Scientist: An arginine stands out on a target loop, just ahead of a helix rich in small, nonpolar side chains. The protein is a transcription factor zinc-finger domain-containing protein from Candidatus Nealsonbacteria, and the binder is a 76-residue minibinder.

The target sequence is METKGEKEMEPKACEKCGRVLMDGQGVAFCPHCGGLLVAMELCLDPYIRDFVKSLWKWGIRTKMSCEGHLNHGAPYPWVDVPRGQAVRLAQLVARQNRPMLTREIENHNTWVIRPEGSWLRLIPEDRNRPLAKLQEDAVEFGKFLLELPDNWL

The starting binder is MASDEELLRRFREIVKRFRKAVKTVTSEEDLQEAMKQFLRAFSKIMEEVDNDAVLEFLLREFMREYRELQARRLRR

How do they meet?

Colleague: The structures and outcomes here all come from a structural model, so they are plausible but untested predictions. That arginine, the target's Arg83, forms a salt bridge with binder Asp52. The binder's second and third helices cover the target helix from Ala86 to Ala94, and the third also reaches the strand bearing Ile113, Arg114 and Pro115. Every residue we discuss from 83 upward belongs to the target. Each candidate is compared with the template, the best design so far.

Scientist: What does E65A do? Binder Glu65, in the third helix, has no lasting contact with the target.

Colleague: Predicted affinity is essentially unchanged. Alanine makes no contact either, so the position seems to contribute little. The template stays.

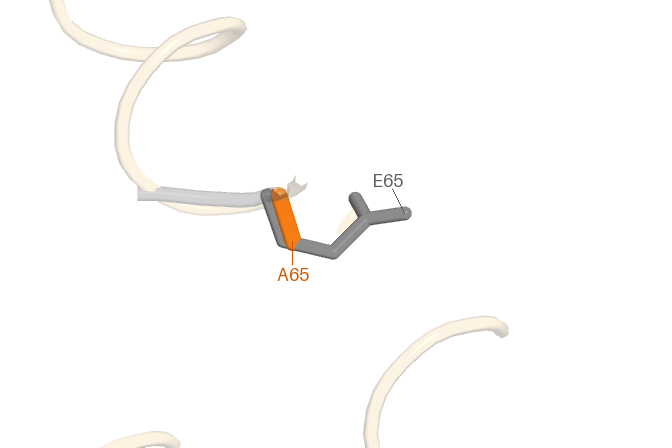
E65A, with no target residue near enough to draw; in the close-ups, old side chains are gray, new ones orange and target residues blue. In every panel, a dashed line is a polar contact in that particular model; only those that persist from model to model count as bonds in the text.

Scientist: And F42W? Phe42, in the binder's second helix, rests against target Val87.

Colleague: It underperforms in silico. Tryptophan keeps Val87 and reaches Ala90 too, but the larger ring may fit awkwardly between the helices. Added contact need not mean a better fit.

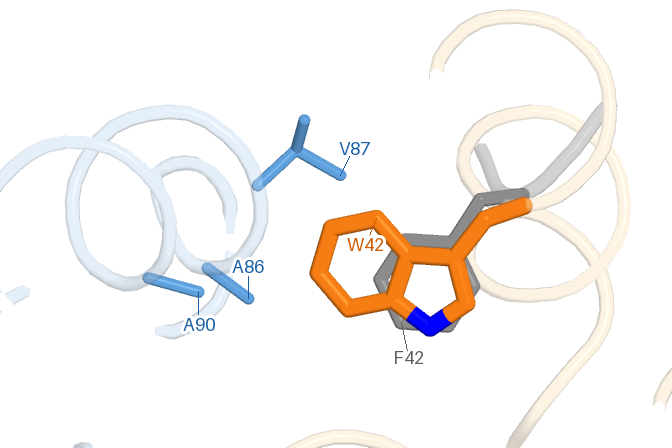
F42W beside target Ala86, Val87 and Ala90.

Scientist: One turn along, binder Met46 also leans on Val87. What about M46F?

Colleague: Predicted affinity rises, and this becomes the template. Phenylalanine still meets Val87, perhaps as a firmer nonpolar surface than flexible methionine. Around it, binder Ser43 joins Val87, the Asp50 backbone hydrogen-bonds to Arg83, and Asp52 bonds to the backbone of Gly117. Phe42 eases away from Val87, and Glu56 loses its salt bridge with Arg114, so the gain may involve a broader resettling.

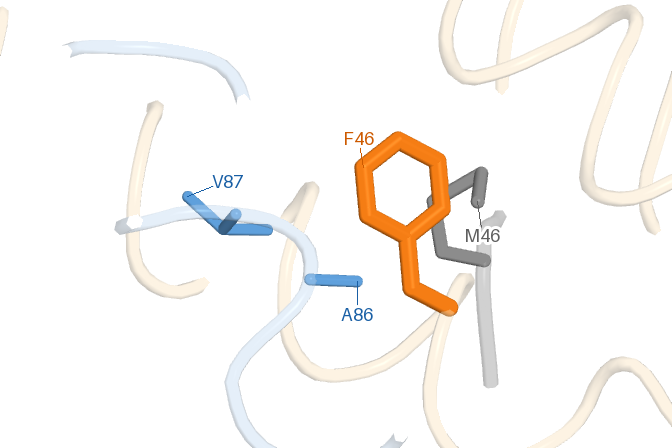
M46F beside target Ala86 and Val87.

Scientist: Take V49I, L55M, E56Q and Q70L together. In the binder's loop, Val49 grazes Arg83. In its third helix, Leu55 lies against Arg83 and Pro115, Glu56 touches Pro115, and Gln70 hydrogen-bonds to the Leu153 backbone.

Colleague: They come out about level in silico, so the template holds. The Ile49 backbone bonds to Arg83 while Asp50's bond disappears. Met55 and Gln56 keep their predecessors' partners, and Leu70 lies against Arg95. These may be mild exchanges, or gains and losses may cancel.

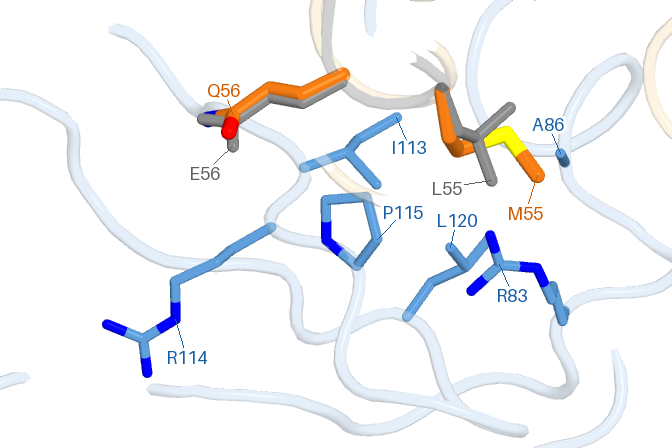
L55M and E56Q among target Arg83, Ala86, Ile113, Arg114, Pro115 and Leu120.

Scientist: Binder Asp52 pairs with Arg83, touches Pro115 and bonds to the Gly117 backbone. How does D52I fare?

Colleague: It is computed to be unfavorable. Isoleucine retains only Pro115. A hydrocarbon side chain can neither balance arginine's charge nor accept a hydrogen bond, which probably explains the loss.

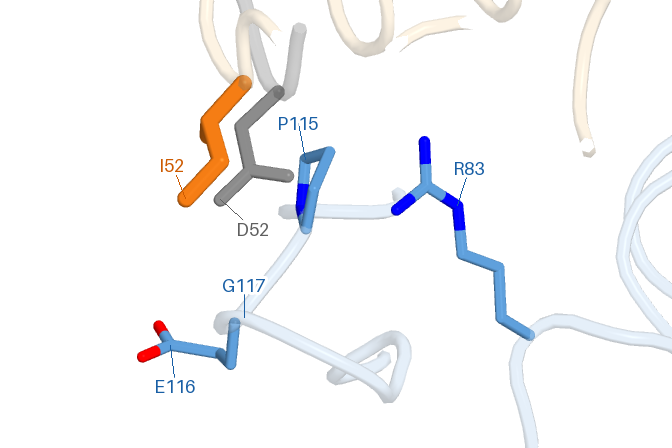
D52I near target Arg83, Pro115, Glu116 and Gly117.

Scientist: What of L31W, F42W, F46V and V49N? Binder Leu31 has no regular partner, Phe42 skims Val87, Phe46 sits against it, and Val49 brushes Arg83.

Colleague: Predicted affinity falls steeply. The model finds no reliable placement for the binder, so there are no new contacts to read. Repeating the unfavorable F42W while shrinking Phe46 could disrupt the surface facing Val87, but no single mutation can be blamed.

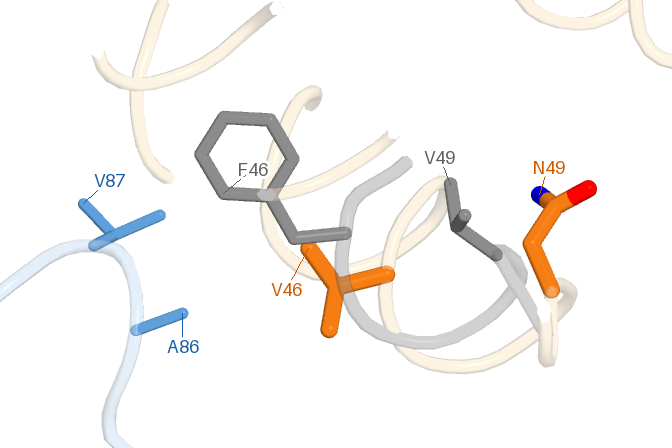
F46V and V49N, laid onto the template's pose, with target Ala86 and Val87.

Scientist: Binder Met63, in the third helix, nestles among Ala90, Val93, Ala94 and Ile113. What happens with M63Q?

Colleague: It underperforms by a wide margin in silico. Glutamine keeps the alanines but loses Val93 and Ile113. In this template, a polar amide seems a poor replacement for methionine in such a nonpolar patch.

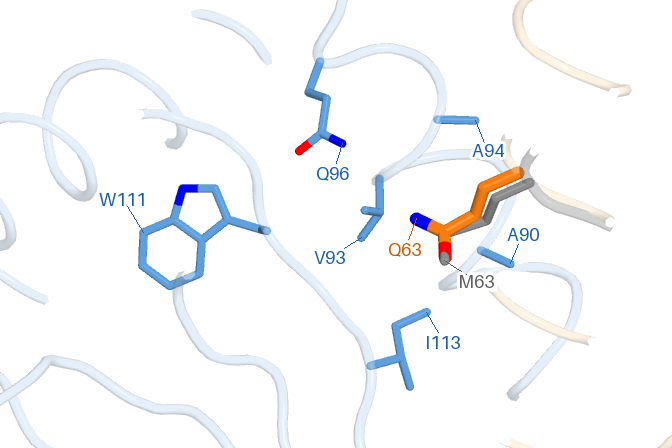
M63Q among target Ala90, Val93, Ala94, Gln96, Trp111 and Ile113.

Scientist: Back to binder Asp52, with its links to Arg83, Pro115 and Gly117. What about D52N?

Colleague: Predicted affinity drops. Asparagine stays by Pro115 but loses both the salt bridge and the Gly117 bond. Since it is nearly aspartate's shape, this result and the isoleucine one both point to the negative charge.

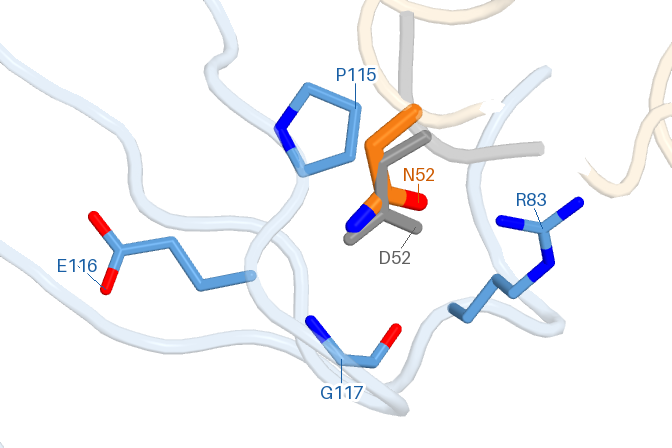
D52N near target Arg83, Pro115, Glu116 and Gly117.

Scientist: And M63L, where the binder's methionine meets Ala90, Val93, Ala94 and Ile113?

Colleague: That is computed to be strongly unfavorable. Leucine touches the same residues, so its own contacts don't explain the result. Elsewhere, binder Leu59 leaves Ala86, Arg67 leaves Asn97, and Asp50 loses Arg83. Possibly a branched side chain nudges the helix out of place.

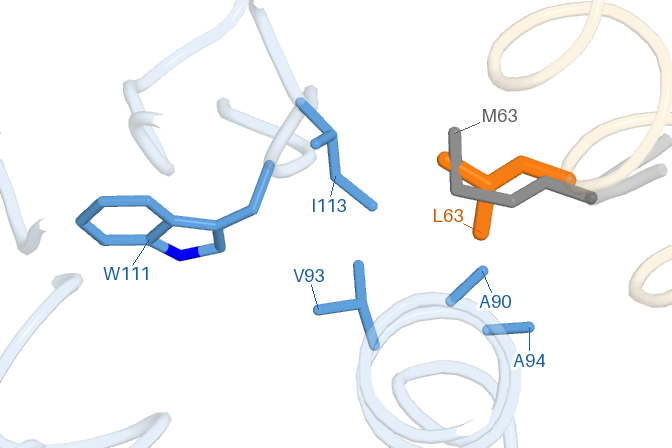
M63L among target Ala90, Val93, Ala94, Trp111 and Ile113.

Scientist: How about L55Q? Binder Leu55 lies against Arg83 and Pro115.

Colleague: The candidate underperforms in silico. Glutamine hydrogen-bonds to Arg83 but gives up Pro115, and neighboring Asp52 loses its Gly117 bond. Nonpolar cover for the proline ring appears worth more than the new polar link.

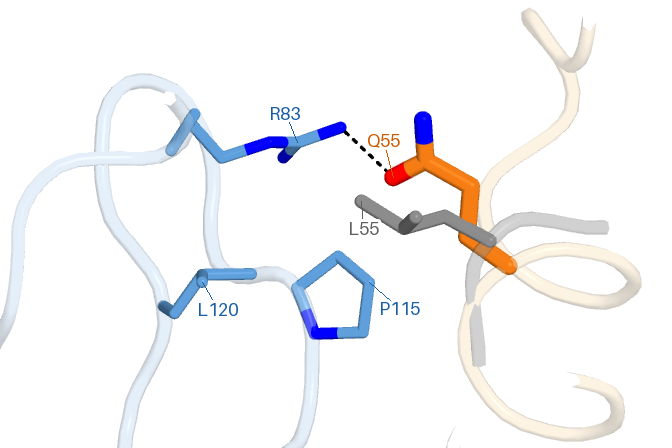
L55Q with target Arg83, Pro115 and Leu120.

Scientist: Consider Q32R, E47A, M63Q and Q70L. In the binder's second helix, Gln32 touches Leu153 and Glu47 has no steady partner. Met63 occupies its nonpolar patch, and Gln70 bonds to the Leu153 backbone.

Colleague: This combination outperforms the template in silico and replaces it, with all four mutations carried forward. Arg32 keeps Leu153, reaches Asn151 and hydrogen-bonds to its backbone, while binder Leu31 also settles against Leu153. Ala47 makes no contact, and Leu70 lies along Arg95. Gln63 touches Ala90 and Ala94 and now bonds to the Ala90 backbone, which may offset the cost of burying its amide. M63Q alone is very unfavorable, so context matters, though no one mutation can take the credit.

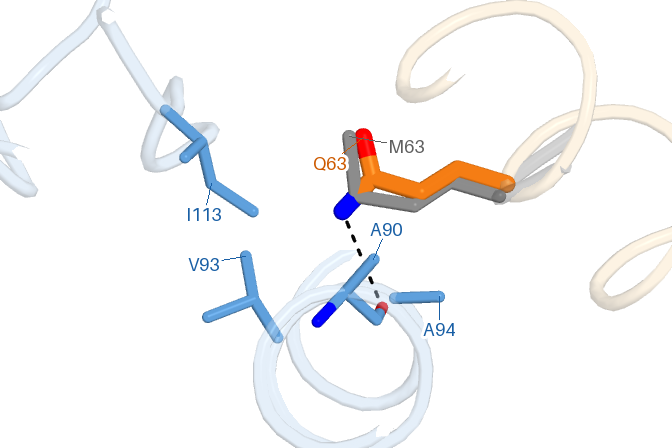
M63Q with target Ala90, Val93, Ala94 and Ile113.

Scientist: What about F46M, L69D, L70K and A71F? Binder Phe46 meets Val87, Leu69 grazes Leu153, Leu70 rests on Arg95, and Ala71 has no regular contact.

Colleague: Predicted affinity falls, and the binder shifts position. Met46 keeps Val87 and Asp69 just reaches Arg98, but Lys70 and Phe71 find no stable partner. Binder Arg32 leaves Asn151 and ends up near target Arg95. Repulsion between those positive charges may contribute, but the mutations can't be separated.

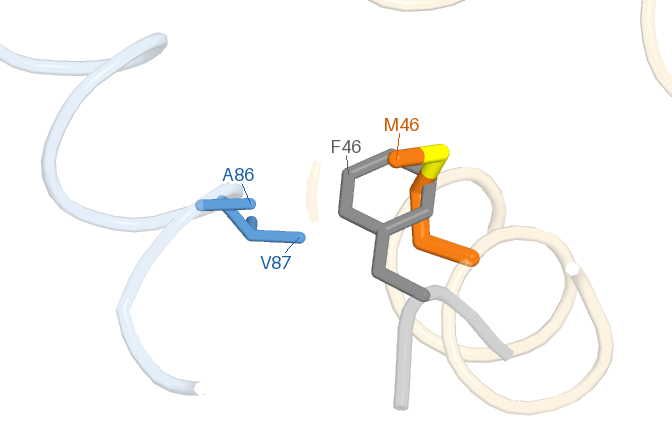
F46M beside target Ala86 and Val87.

Scientist: Binder Arg32 touches Asn151 and Leu153 and bonds to the Asn151 backbone. What does R32T do?

Colleague: Predicted affinity falls sharply. Threonine keeps only Leu153 and is presumably too short to reach Asn151. With its surroundings unchanged, the arginine looks like an important hold on the end of the target chain.

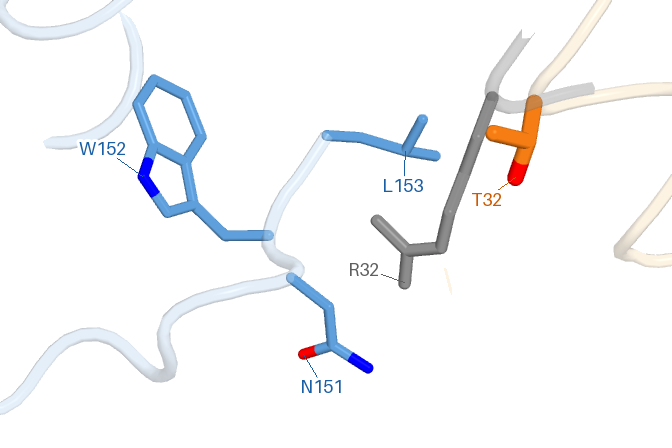
R32T near target Asn151, Trp152 and Leu153.

Scientist: And R32D, L39D, R67L and A71D? Binder Arg32 holds Asn151 and Leu153, Leu39 touches Val87 and Gln91, Arg67 lies on Ala94, and Ala71 is free of the target.

Colleague: The computed result is about even, and the template stays. Asp32 has no lasting contact. Asp39, however, keeps Val87 and hydrogen-bonds to Gln91, Leu67 meets Ala94 and Arg98, and Asp71 forms a salt bridge with Arg98. Binder Leu70 and Arg73 also reach Trp152. These additions may compensate for losing Arg32, suggesting that this end can be secured in different ways.

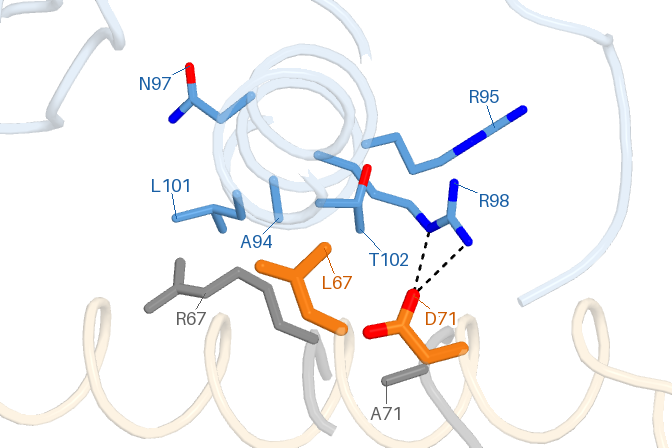
R67L and A71D with target Ala94, Arg95, Asn97, Arg98, Leu101 and Thr102.

Scientist: What follows from L31H, R60L, L69S and L70M? Binder Leu31 rests on Leu153, Arg60 on Val112 and Leu70 on Arg95, while Leu69 brushes Leu153.

Colleague: The set is computed to be highly unfavorable. His31 and Ser69 make no steady contact, Leu60 only skims Val112, and Met70 lies against Arg98 instead of Arg95. Arg32 also loses Asn151. Removing nonpolar support around Leu153 may loosen this end, although the individual effects are unknown.

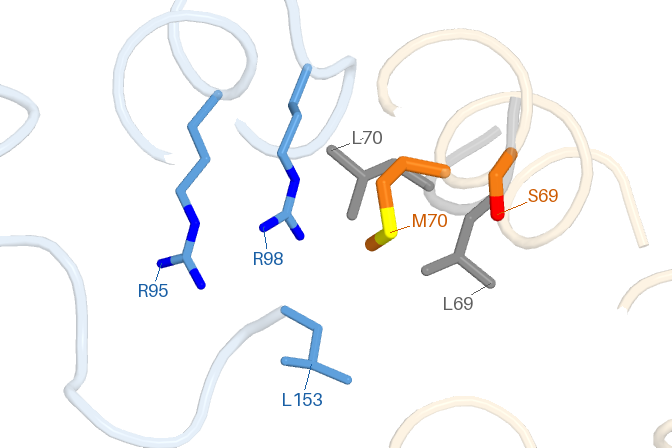
L70M and L69S near target Arg95, Arg98 and Leu153.

Scientist: And L55I, at the binder leucine that touches Arg83 and Pro115?

Colleague: Predicted affinity hardly moves, so the template is kept. Isoleucine loses Arg83 but stays on Pro115, with contacts traded elsewhere. Like the earlier methionine, and unlike glutamine, it preserves nonpolar contact with the proline, which seems to be what matters here.

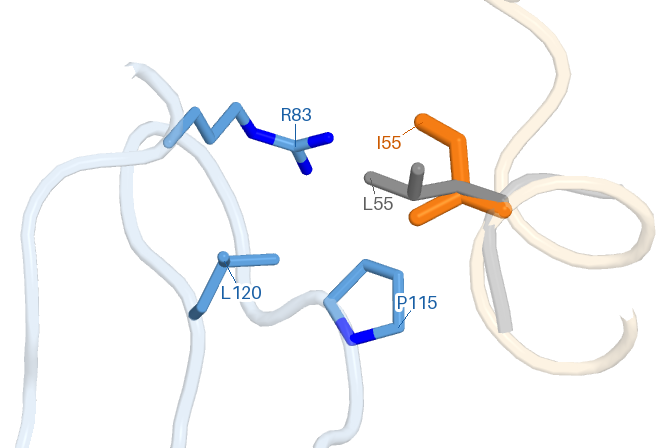
L55I with target Arg83, Pro115 and Leu120.

Scientist: Which design comes out best overall?

Colleague: The one carrying Q32R, M46F, E47A, M63Q and Q70L. It outperforms the starting binder in silico, and its interface is modelled with confidence.

Its sequence is MASDEELLRRFREIVKRFRKAVKTVTSEEDLREAMKQFLRAFSKIFAEVDNDAVLEFLLREFQREYRELLARRLRR

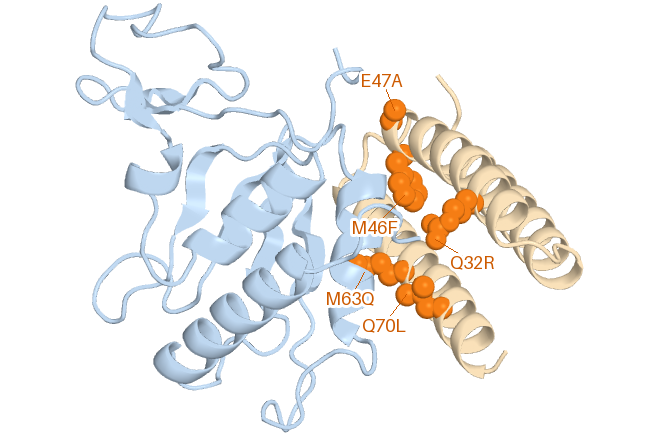
The whole final complex, with the target pale blue, the binder pale orange and side chains that differ from the start as orange spheres.

Scientist: So what does this target want from a binder?

Colleague: Near target Arg83, the predictions favor a negative charge at binder position 52, with a nonpolar side chain at 55 covering Pro115. Along the target helix, they favor phenylalanine at 46 against Val87, in a surface shared with binder Leu39, Leu59, Phe62 and Tyr66. Position 63 seems to suit methionine, or glutamine when the surrounding design lets it bond to the Ala90 backbone. At the end of the target chain, they favor arginine at 32 reaching Asn151, alongside leucines at 31 and 70 against Leu153 and Arg95.

They weigh against neutralizing Asp52, enlarging Phe42 to tryptophan, placing glutamine at 55 or leucine at 63, and shortening Arg32 without supplying other contacts.